# Edits to a minibinder against an EfeO-type cupredoxin-like protein

The target was an EfeO-type cupredoxin-like domain-containing protein from an Actinomycetota bacterium.

Target sequence: MRRGYGWVIASALVLSACGSGPSPQALARNEPPPTTTTTTLPPEGVAVVTITNGKFTPALLELDLEKQWIVRWINDDPPREYVLTAKEFESPTLLPGDSWEFDFSGLKPAIYRYRTFIGNQRIPGMVDTRPER

Starting binder sequence: GYYDYFRRNFRNSFDNVFDFFYYEAREQGYPISYAEAEELTRRFIREYREDLEDDDDDDWGFLLAEYFLRRFIRRNR

The two are predicted to dock like this:
């Protein structure tokens, strides 16, 4: 039995593990989660980069803009939080389990360098939107 | 190993990229000749020249070289 004043979601002691943040379901996307047990493939046009062990996976993403123009980063590196920065974008703080998307369709085909930090250590990443070679 | 050496000491120069491609390809079980390593290096530099000239590009330079080599091996077996 615990005294109940430690909760930041004051009206919901159920913070206790249910629904307090993006969970596996909320990680998906803006679309409503299917209750019909559909496949778990990402939406069309979305490429995924996962943050694990203080690294981007893949660290360099090839993005064929005819097939994929949105990159979704998923922070699967608890307990760390990340902010992704580039000249072209800056993410919000990504808590463990959070995801964030950026649409590259409005940018020129190029290599886009971005980074995050663990303390003072820079963690590099790239999105290459140029045509296949 | 050579991988850790290159990761720590990478410079965006022909000789460094050549050495990385030649020795790391062998480490990954796909040895290439000197001539192949030279051609691969020339192709790498040509493809990424603008991306390699940024002021703080050593981290990204190594990332690009590693990616380029893995892609090459994957596509050529």
């Amino acid at each position: 039995m615990r005294r109940g004043y430690g909760w930041v979601i004051a009206s919901a002691l159920v913070l206790s593990a249910c629904g307090s943040g993006p969970s596996p379901q909320a990680l998906a996307r803006n679309e409503p989660p299917p209750t019909t047990t559909t496949t778990t493939l990402p939406p069309e046009g979305v490429a995924v980069v996962t943050i694990t062990n203080g690294k981007f996976t893949p660290a360099l993403l090839e993005l064929d803009l005819e097939k994929q123009w949105i990159v979704r980063w998923i922070n699967d590196d608890p307990p760390r939080e990340y902010v992704l920065t580039a000249k072209e974008f800056e993410s919000p703080t990504l808590l463990p389990g959070d995801s964030w998307e950026f649409d590259f369709s409005g940018l020129k085909p190029a290599i886009y360098r971005y980074r995050t930090f663990i303390g003072n250590q820079r963690i590099p990443g790239m999105v290459d939107t140029r045509p296949e070679r | 190993g050579y991988y850790d050496y290159f990761r720590r000491n990478f410079r965006n120069s022909f000789d460094n990229v050549f050495d990385f491609f030649y020795y790391e390809a062998r480490e990954q079980g796909y040895p290439i000749s000197y001539a192949e390593a030279e051609e691969l290096t020339r192709r790498f530099i040509r493809e990424y020249r603008e991306d390699l000239e940024d002021d703080d590009d050593d981290d990204w330079g190594f990332l690009l070289a590693e990616y380029f080599l893995r892609r090459f091996i994957r596509r050529n077996r």

All structures and binding outcomes here were computed, and none was measured.

1. The first round changed the binder's D to N at position 59 and R to K at position 75, both in helix 4. D59 had rested against the target's P124, and R75 had hydrogen-bonded to the backbone of the target's R133. For target binding, the pair was predicted to be detrimental, and the starting design remained the running best. The variant could not be placed reliably, so it was unclear whether the lost charge or the shorter side chain mattered.

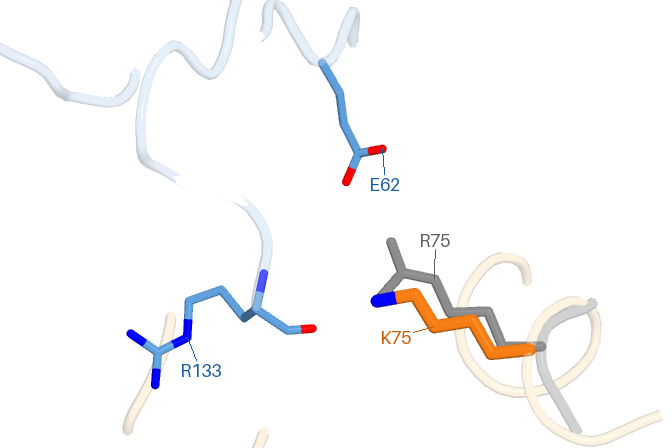
The edit R to K at position 75, laid onto the earlier pose near the target's E62 and R133, with the old side chain gray, the new one orange and target residues blue. Throughout, dashed lines are the polar contacts of just the one model drawn; the discussion ignores those that don't recur across predictions.

2. The binder received N to F at position 12, in a loop, and E to M at position 66, in helix 4. Neither old residue had touched the target consistently. Predicted engagement of the target waned, and the edits were dropped. No dependable pose emerged, and the earlier contacts offered no explanation.

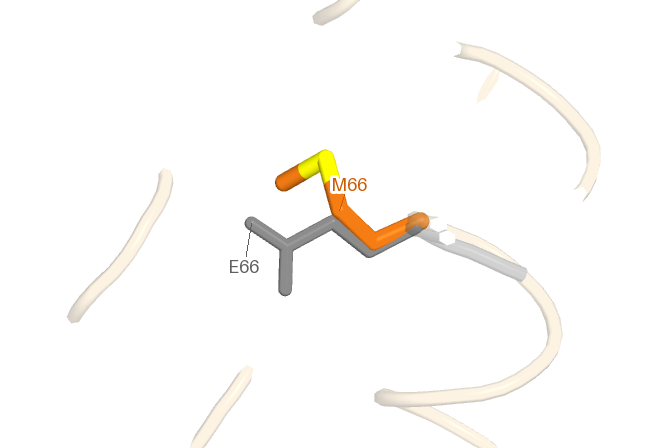
The edit E to M at position 66, with no target residue close enough to draw.

3. This round combined Y to L at position 48, in binder helix 3, with L to I at position 64, in helix 4. The old residues had packed against the target's I111 and M126, respectively. The modelled interface was plausibly less stable, and neither edit was kept. The variant's placement was uncertain. Both replacements were hydrophobic, so shape may have mattered as well as nonpolar character.

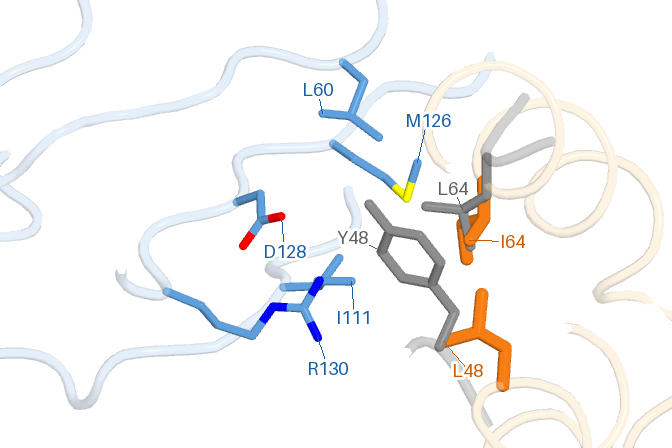
The edits Y to L at position 48 and L to I at position 64, near the target's L60, I111 and M126.

4. Binder helix 4 took W to E at position 60 and Y to K at position 67. W60 had lain against the target's R113, R115, R122, P124 and M126, hydrogen-bonding to the backbone of G125. Y67 had touched the target's L60 and hydrogen-bonded to E62. Predicted recognition was poorer than in the running best, which stood. No reliable pose was found. Losing the broad indole ring was a likely cause, though the lysine could also have contributed.

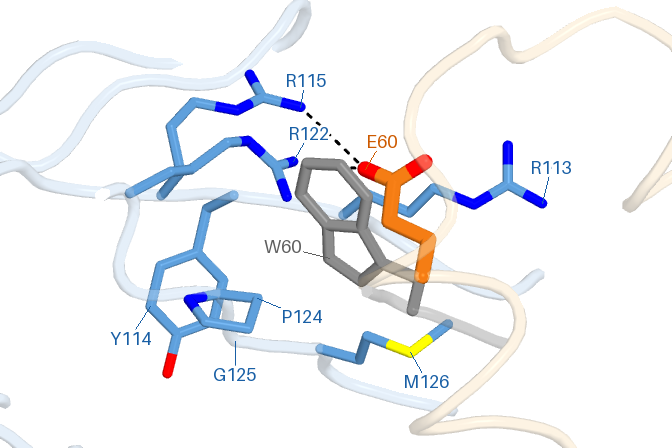
The edit W to E at position 60, among the target's R113, R115, R122, P124, G125 and M126.

5. The next edits, also in helix 4, were Y to R at position 67 and R to E at position 74. The tyrosine had contacted the target's L60 and E62, while the arginine had no lasting partner. The pair was predicted to benefit binding and gave a new running best. In a shifted pose, R67 kept the packing on L60 and formed salt bridges with the target's E62 and D128, despite the like charge of R130 nearby. E74 stayed out of contact. The binder's W60 gained a hydrogen bond to the target's Y114 backbone, while its Y48 and D54 left I111 and R113. Pairing arginine with the acidic patch probably helped, although that edit was not tested alone.

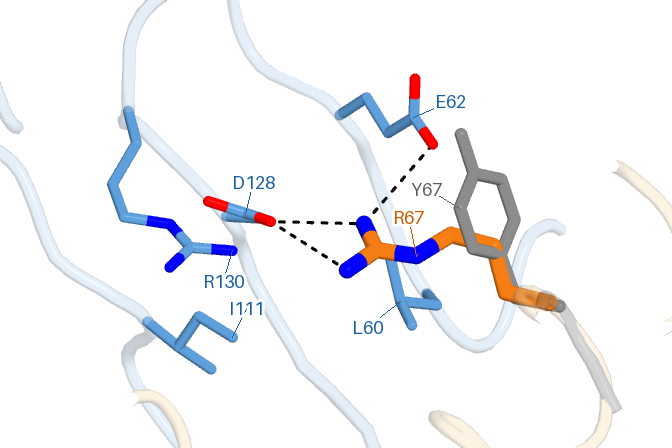
The edit Y to R at position 67, with the old binder laid onto the new pose near the target's L60, E62, D128 and R130.

6. The binder loop before helix 4 received E to D at position 53 and D to G at position 58. E53 had formed a salt bridge with the target's K87, and D58 had no stable contact. Predicted engagement intensified greatly, and the variant became the running best. Neither new residue held onto the target, but the pose moved. The binder's Y48 returned to the target's I111, and its D57 switched salt bridges from R122 to R113. Glycine's backbone freedom may have let the loop settle more favorably.

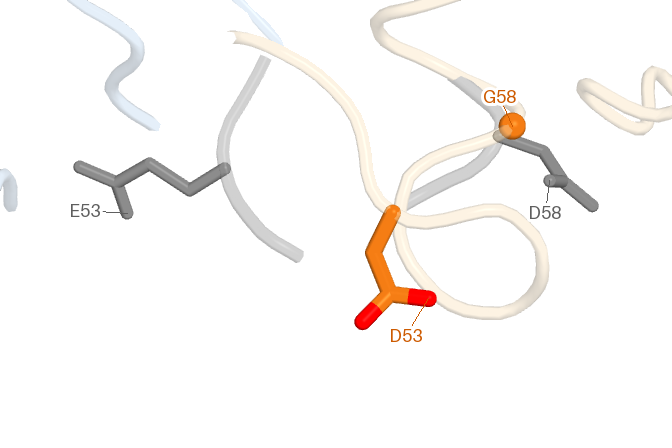
The edits E to D at position 53 and D to G at position 58, with the old binder laid onto the new pose and no target residue close enough to draw.

7. This round paired D to E at position 51, in helix 3, with W to E at position 60. The binder's D51 had touched the target's I111 and made a backbone hydrogen bond with R113. Its W60 had spanned the target's R113–R115 and R122–M126 stretches. The modelled interface was plausibly far less stable, and both edits were discarded. As in round 4, glutamate at position 60 came with no trustworthy pose, suggesting that attraction to the surrounding arginines could not replace the ring's packing.

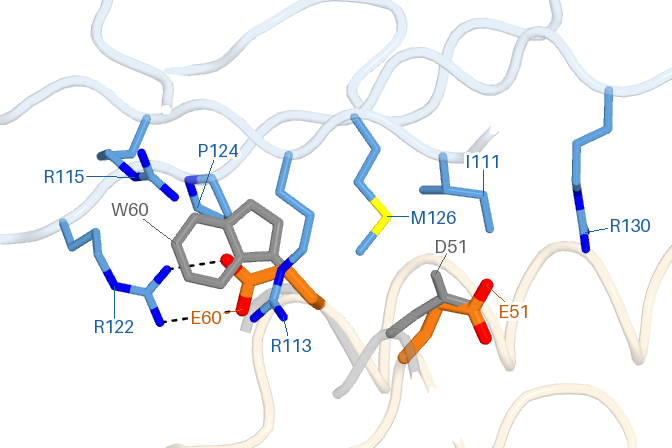
The edits D to E at position 51 and W to E at position 60, near the target's I111, R113, R115, P124 and M126.

8. The binder took D to E at position 53, restoring the original loop residue, and G to A at position 61, in helix 4. Neither old residue had a steady partner. Predicted recognition improved over the running best, and both edits were carried forward. E53 made a backbone hydrogen bond with the target's R113, while A61 made no contact. The binder's D57 returned from R113 to the target's R122, and its D59 also packed there, as its D56 and W60 withdrew from that arginine. Alanine may have steadied the helix, but its share of the gain was unknown.

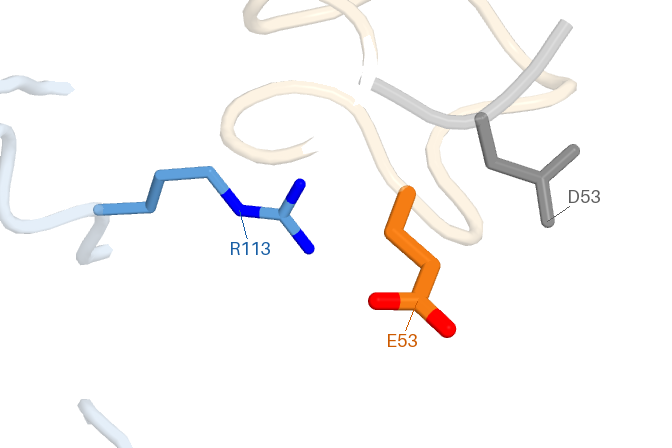
The edit D to E at position 53, beside the target's R113.

9. The edits were D to N at position 51 and L to E at position 63, in binder helix 4. D51 had contacted the target's I111 and R113 and formed a salt bridge with R130. L63 had packed against the target's A59, P124, G125 and M126. The pair was predicted to be strongly detrimental to binding and was set aside. N51 lost the salt bridge but kept its other contacts, and E63 retained only A59 and M126. The binder's D57 and D59 also left the target's R122. Placing a carboxylate on a nonpolar patch was probably costly, as the lost ion pair may have been.

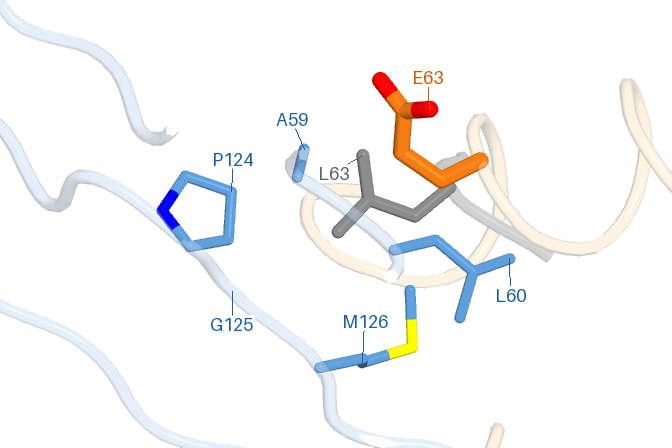
The edit L to E at position 63, near the target's A59, P124, G125 and M126.

10. The binder received R to N at position 7, in helix 1, and D to A at position 57, in the loop. R7 had sat near the like charge of the target's K55, and D57 had formed a salt bridge with the target's R122. Predicted engagement waned, leaving the running best in place. N7 made no contact, and A57 only grazed R113 and R122. The binder's D54 and D56 took up salt bridges with those arginines, but its E53 and D59 lost their contacts. The rearranged loop apparently compensated only in part.

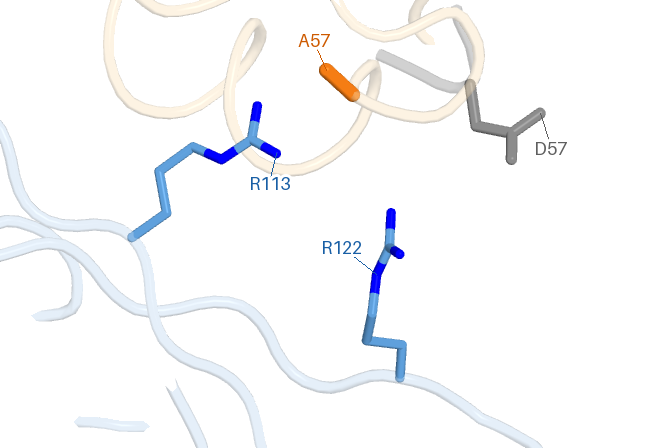
The edit D to A at position 57, with the old binder laid onto the new pose near the target's R113 and R122.

11. This round made E to D at position 47, in binder helix 3, and R to E at position 71, in helix 4. E47 had formed a salt bridge with the target's R133. R71 had formed one with the target's E62 while lying close to R133. The modelled interface was plausibly about as stable as before, and the running best was retained. Both bridges disappeared, and E71 faced the like charge of E62. Those bridges may have been worth little, or relief of the repulsion between R71 and R133 may have offset their loss.

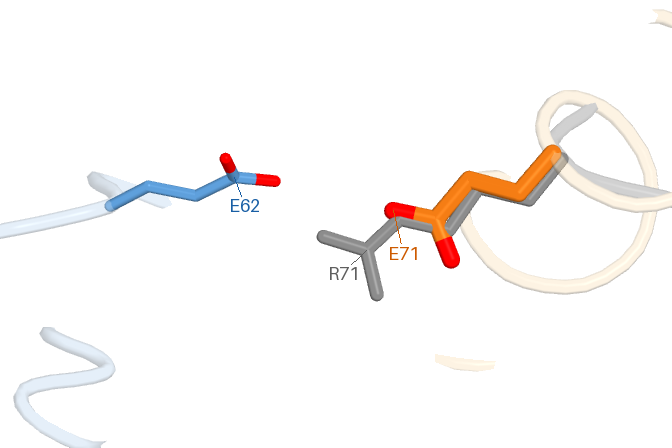
The edit R to E at position 71, beside the target's E62.

12. The binder took R to Y at position 67 and R to H at position 71. Both arginines had paired with the target's E62, and R67 had also reached L60 and D128. Predicted recognition was far poorer than in the running best, so the arginines stayed. Y67 touched L60 and hydrogen-bonded to E62 but missed D128, and H71 made no lasting contact. The binder also lost its salt bridges to the target's R130 and R133, and the packing of its L64 on I111. Given the tolerance at position 71 in round 11, losing R67 was the likelier cause.

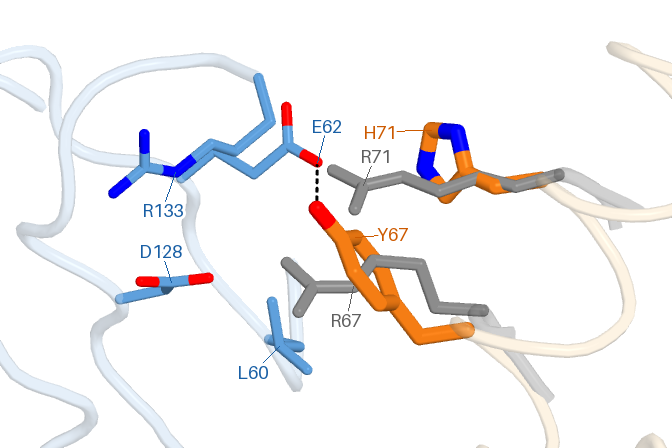
The edits R to Y at position 67 and R to H at position 71, near the target's L60, E62, D128 and R133.

13. The edits were E to R at position 53 and L to F at position 64. The binder's E53 had made a backbone hydrogen bond with the target's R113, and its L64 had nestled against the target's L60, I111 and M126. The computed effect on binding was strongly detrimental, and neither edit was kept. R53 made no contact, and F64 lost L60. The pose shifted, separating the binder's Y48 and D51 from I111 and its E47 from the target's R133. The bulkier ring may have fitted badly, and a positive charge may have suited the arginine-rich surface poorly.

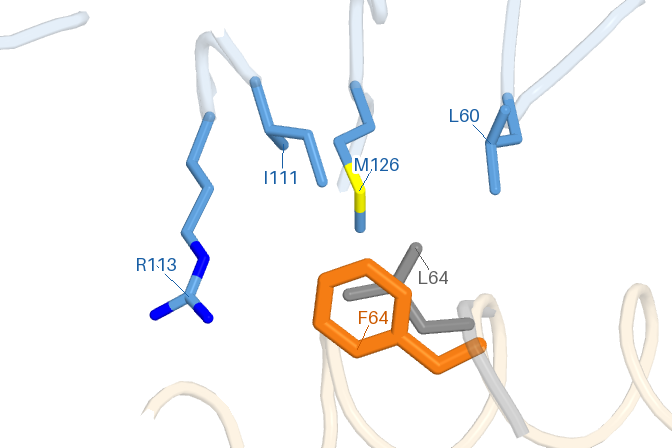
The edit L to F at position 64, near the target's L60, I111, R113 and M126.

14. The binder received R to F at position 7 and W to H at position 60. R7 had been near the target's K55. W60 had packed on the target's R113, Y114, R115, P124 and M126, hydrogen-bonding to the backbones of Y114 and G125. Predicted engagement waned sharply, and the variant was dropped. F7 had no steady partner. H60 kept both hydrogen bonds and added one to the target's R122, yet no longer packed on Y114 or R115. Together with the glutamate variants, this suggested that the indole's broad surface mattered beyond its hydrogen bonding.

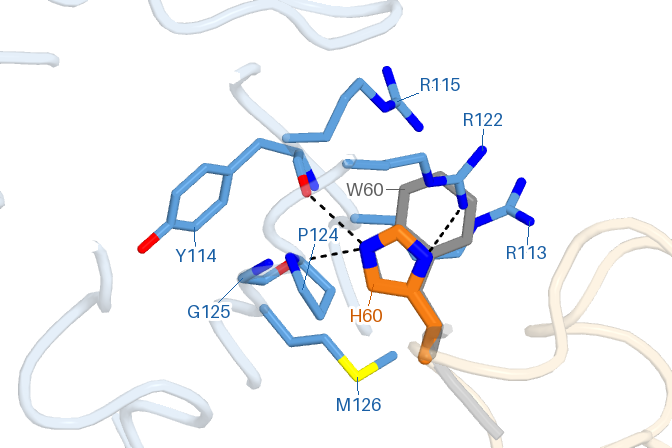
The edit W to H at position 60, among the target's R113, Y114, R115, R122, P124, G125 and M126.

15. Binder helix 4 took L to V at position 63 and L to N at position 64. Between them, the leucines had covered the target's A59, L60, I111, P124, G125 and M126. The modelled interface was plausibly much less stable, and the running best stood. The variant found no dependable placement. A shorter branched residue and a polar amide probably covered this hydrophobic patch poorly, and both also favor helices less than leucine does.

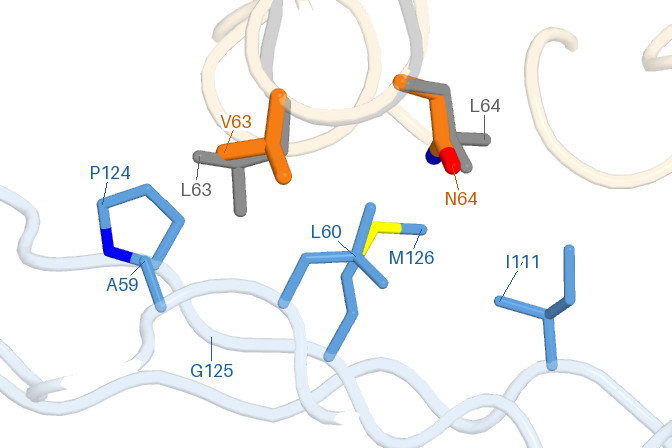
The edits L to V at position 63 and L to N at position 64, laid onto the earlier pose near the target's A59, L60, I111, P124 and M126.

16. Binder helix 3 received E to D at position 47 and L to P at position 52. E47 had paired with the target's R133, while L52 had only brushed the target's R113. Predicted recognition was far poorer than in the running best, and the edits were discarded. Neither new residue made steady contact. The pose shifted, with the binder's Y48 and D51 leaving the target's I111 and D51 losing its bond to R113. Since D47 had been tolerated in round 11, distortion of the helix by proline was the likelier explanation.

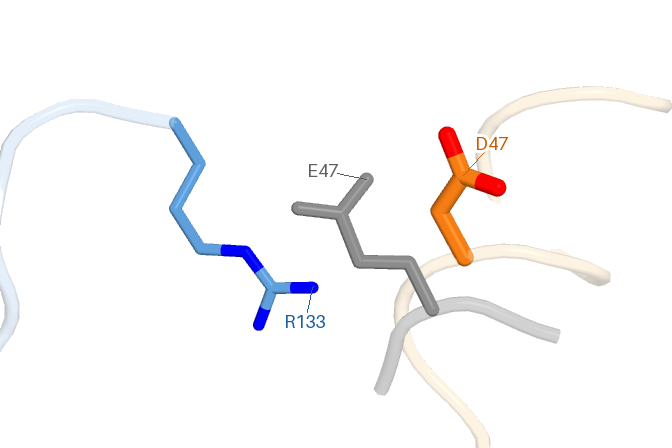
The edit E to D at position 47, near the target's R133.

The best design overall came from round 8, with a confidently modelled interface and predicted binding far better than at the start. It carried D to G at position 58, G to A at position 61, Y to R at position 67 and R to E at position 74.

Final binder sequence: GYYDYFRRNFRNSFDNVFDFFYYEAREQGYPISYAEAEELTRRFIREYREDLEDDDDGDWAFLLAERFLRRFIERNR

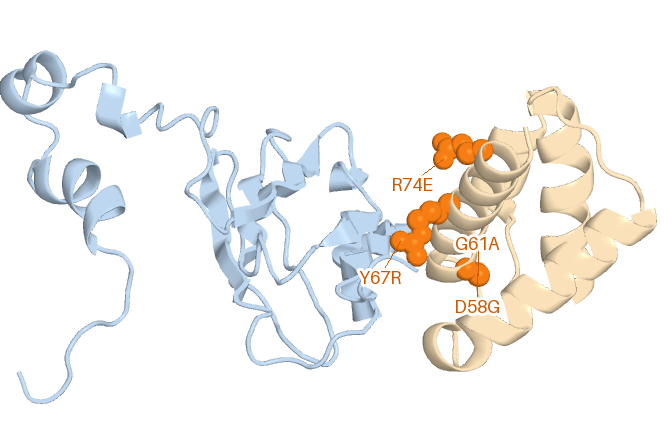
The whole final complex, with the target pale blue, the binder pale orange and side chains that differ from the start as orange spheres.

The predictions favored a hydrophobic center on binder helix 4: tryptophan at position 60 across the target's R113–R115 and P124–M126, and leucines at 63 and 64 over A59, L60, I111 and M126. Beside it, they favored arginine at 67, reaching the target's E62 and D128. From helix 3, the binder's Y48 and D51 covered the target's I111, with D51 also pairing with R130, while its acidic D57 and D59 met the target's R122. Glycine at 58 and alanine at 61 accompanied gains without direct contact, and the salt bridges from binder positions 47 and 71 appeared more dispensable.

Although every edit was tested with a partner, the predictions argued against smaller or charged residues at binder positions 60 and 63, and against branching near the backbone, extra bulk or polarity at 64. They also disfavored removing the acids at 51 and 57, placing a positive charge at 53 and putting proline in helix 3.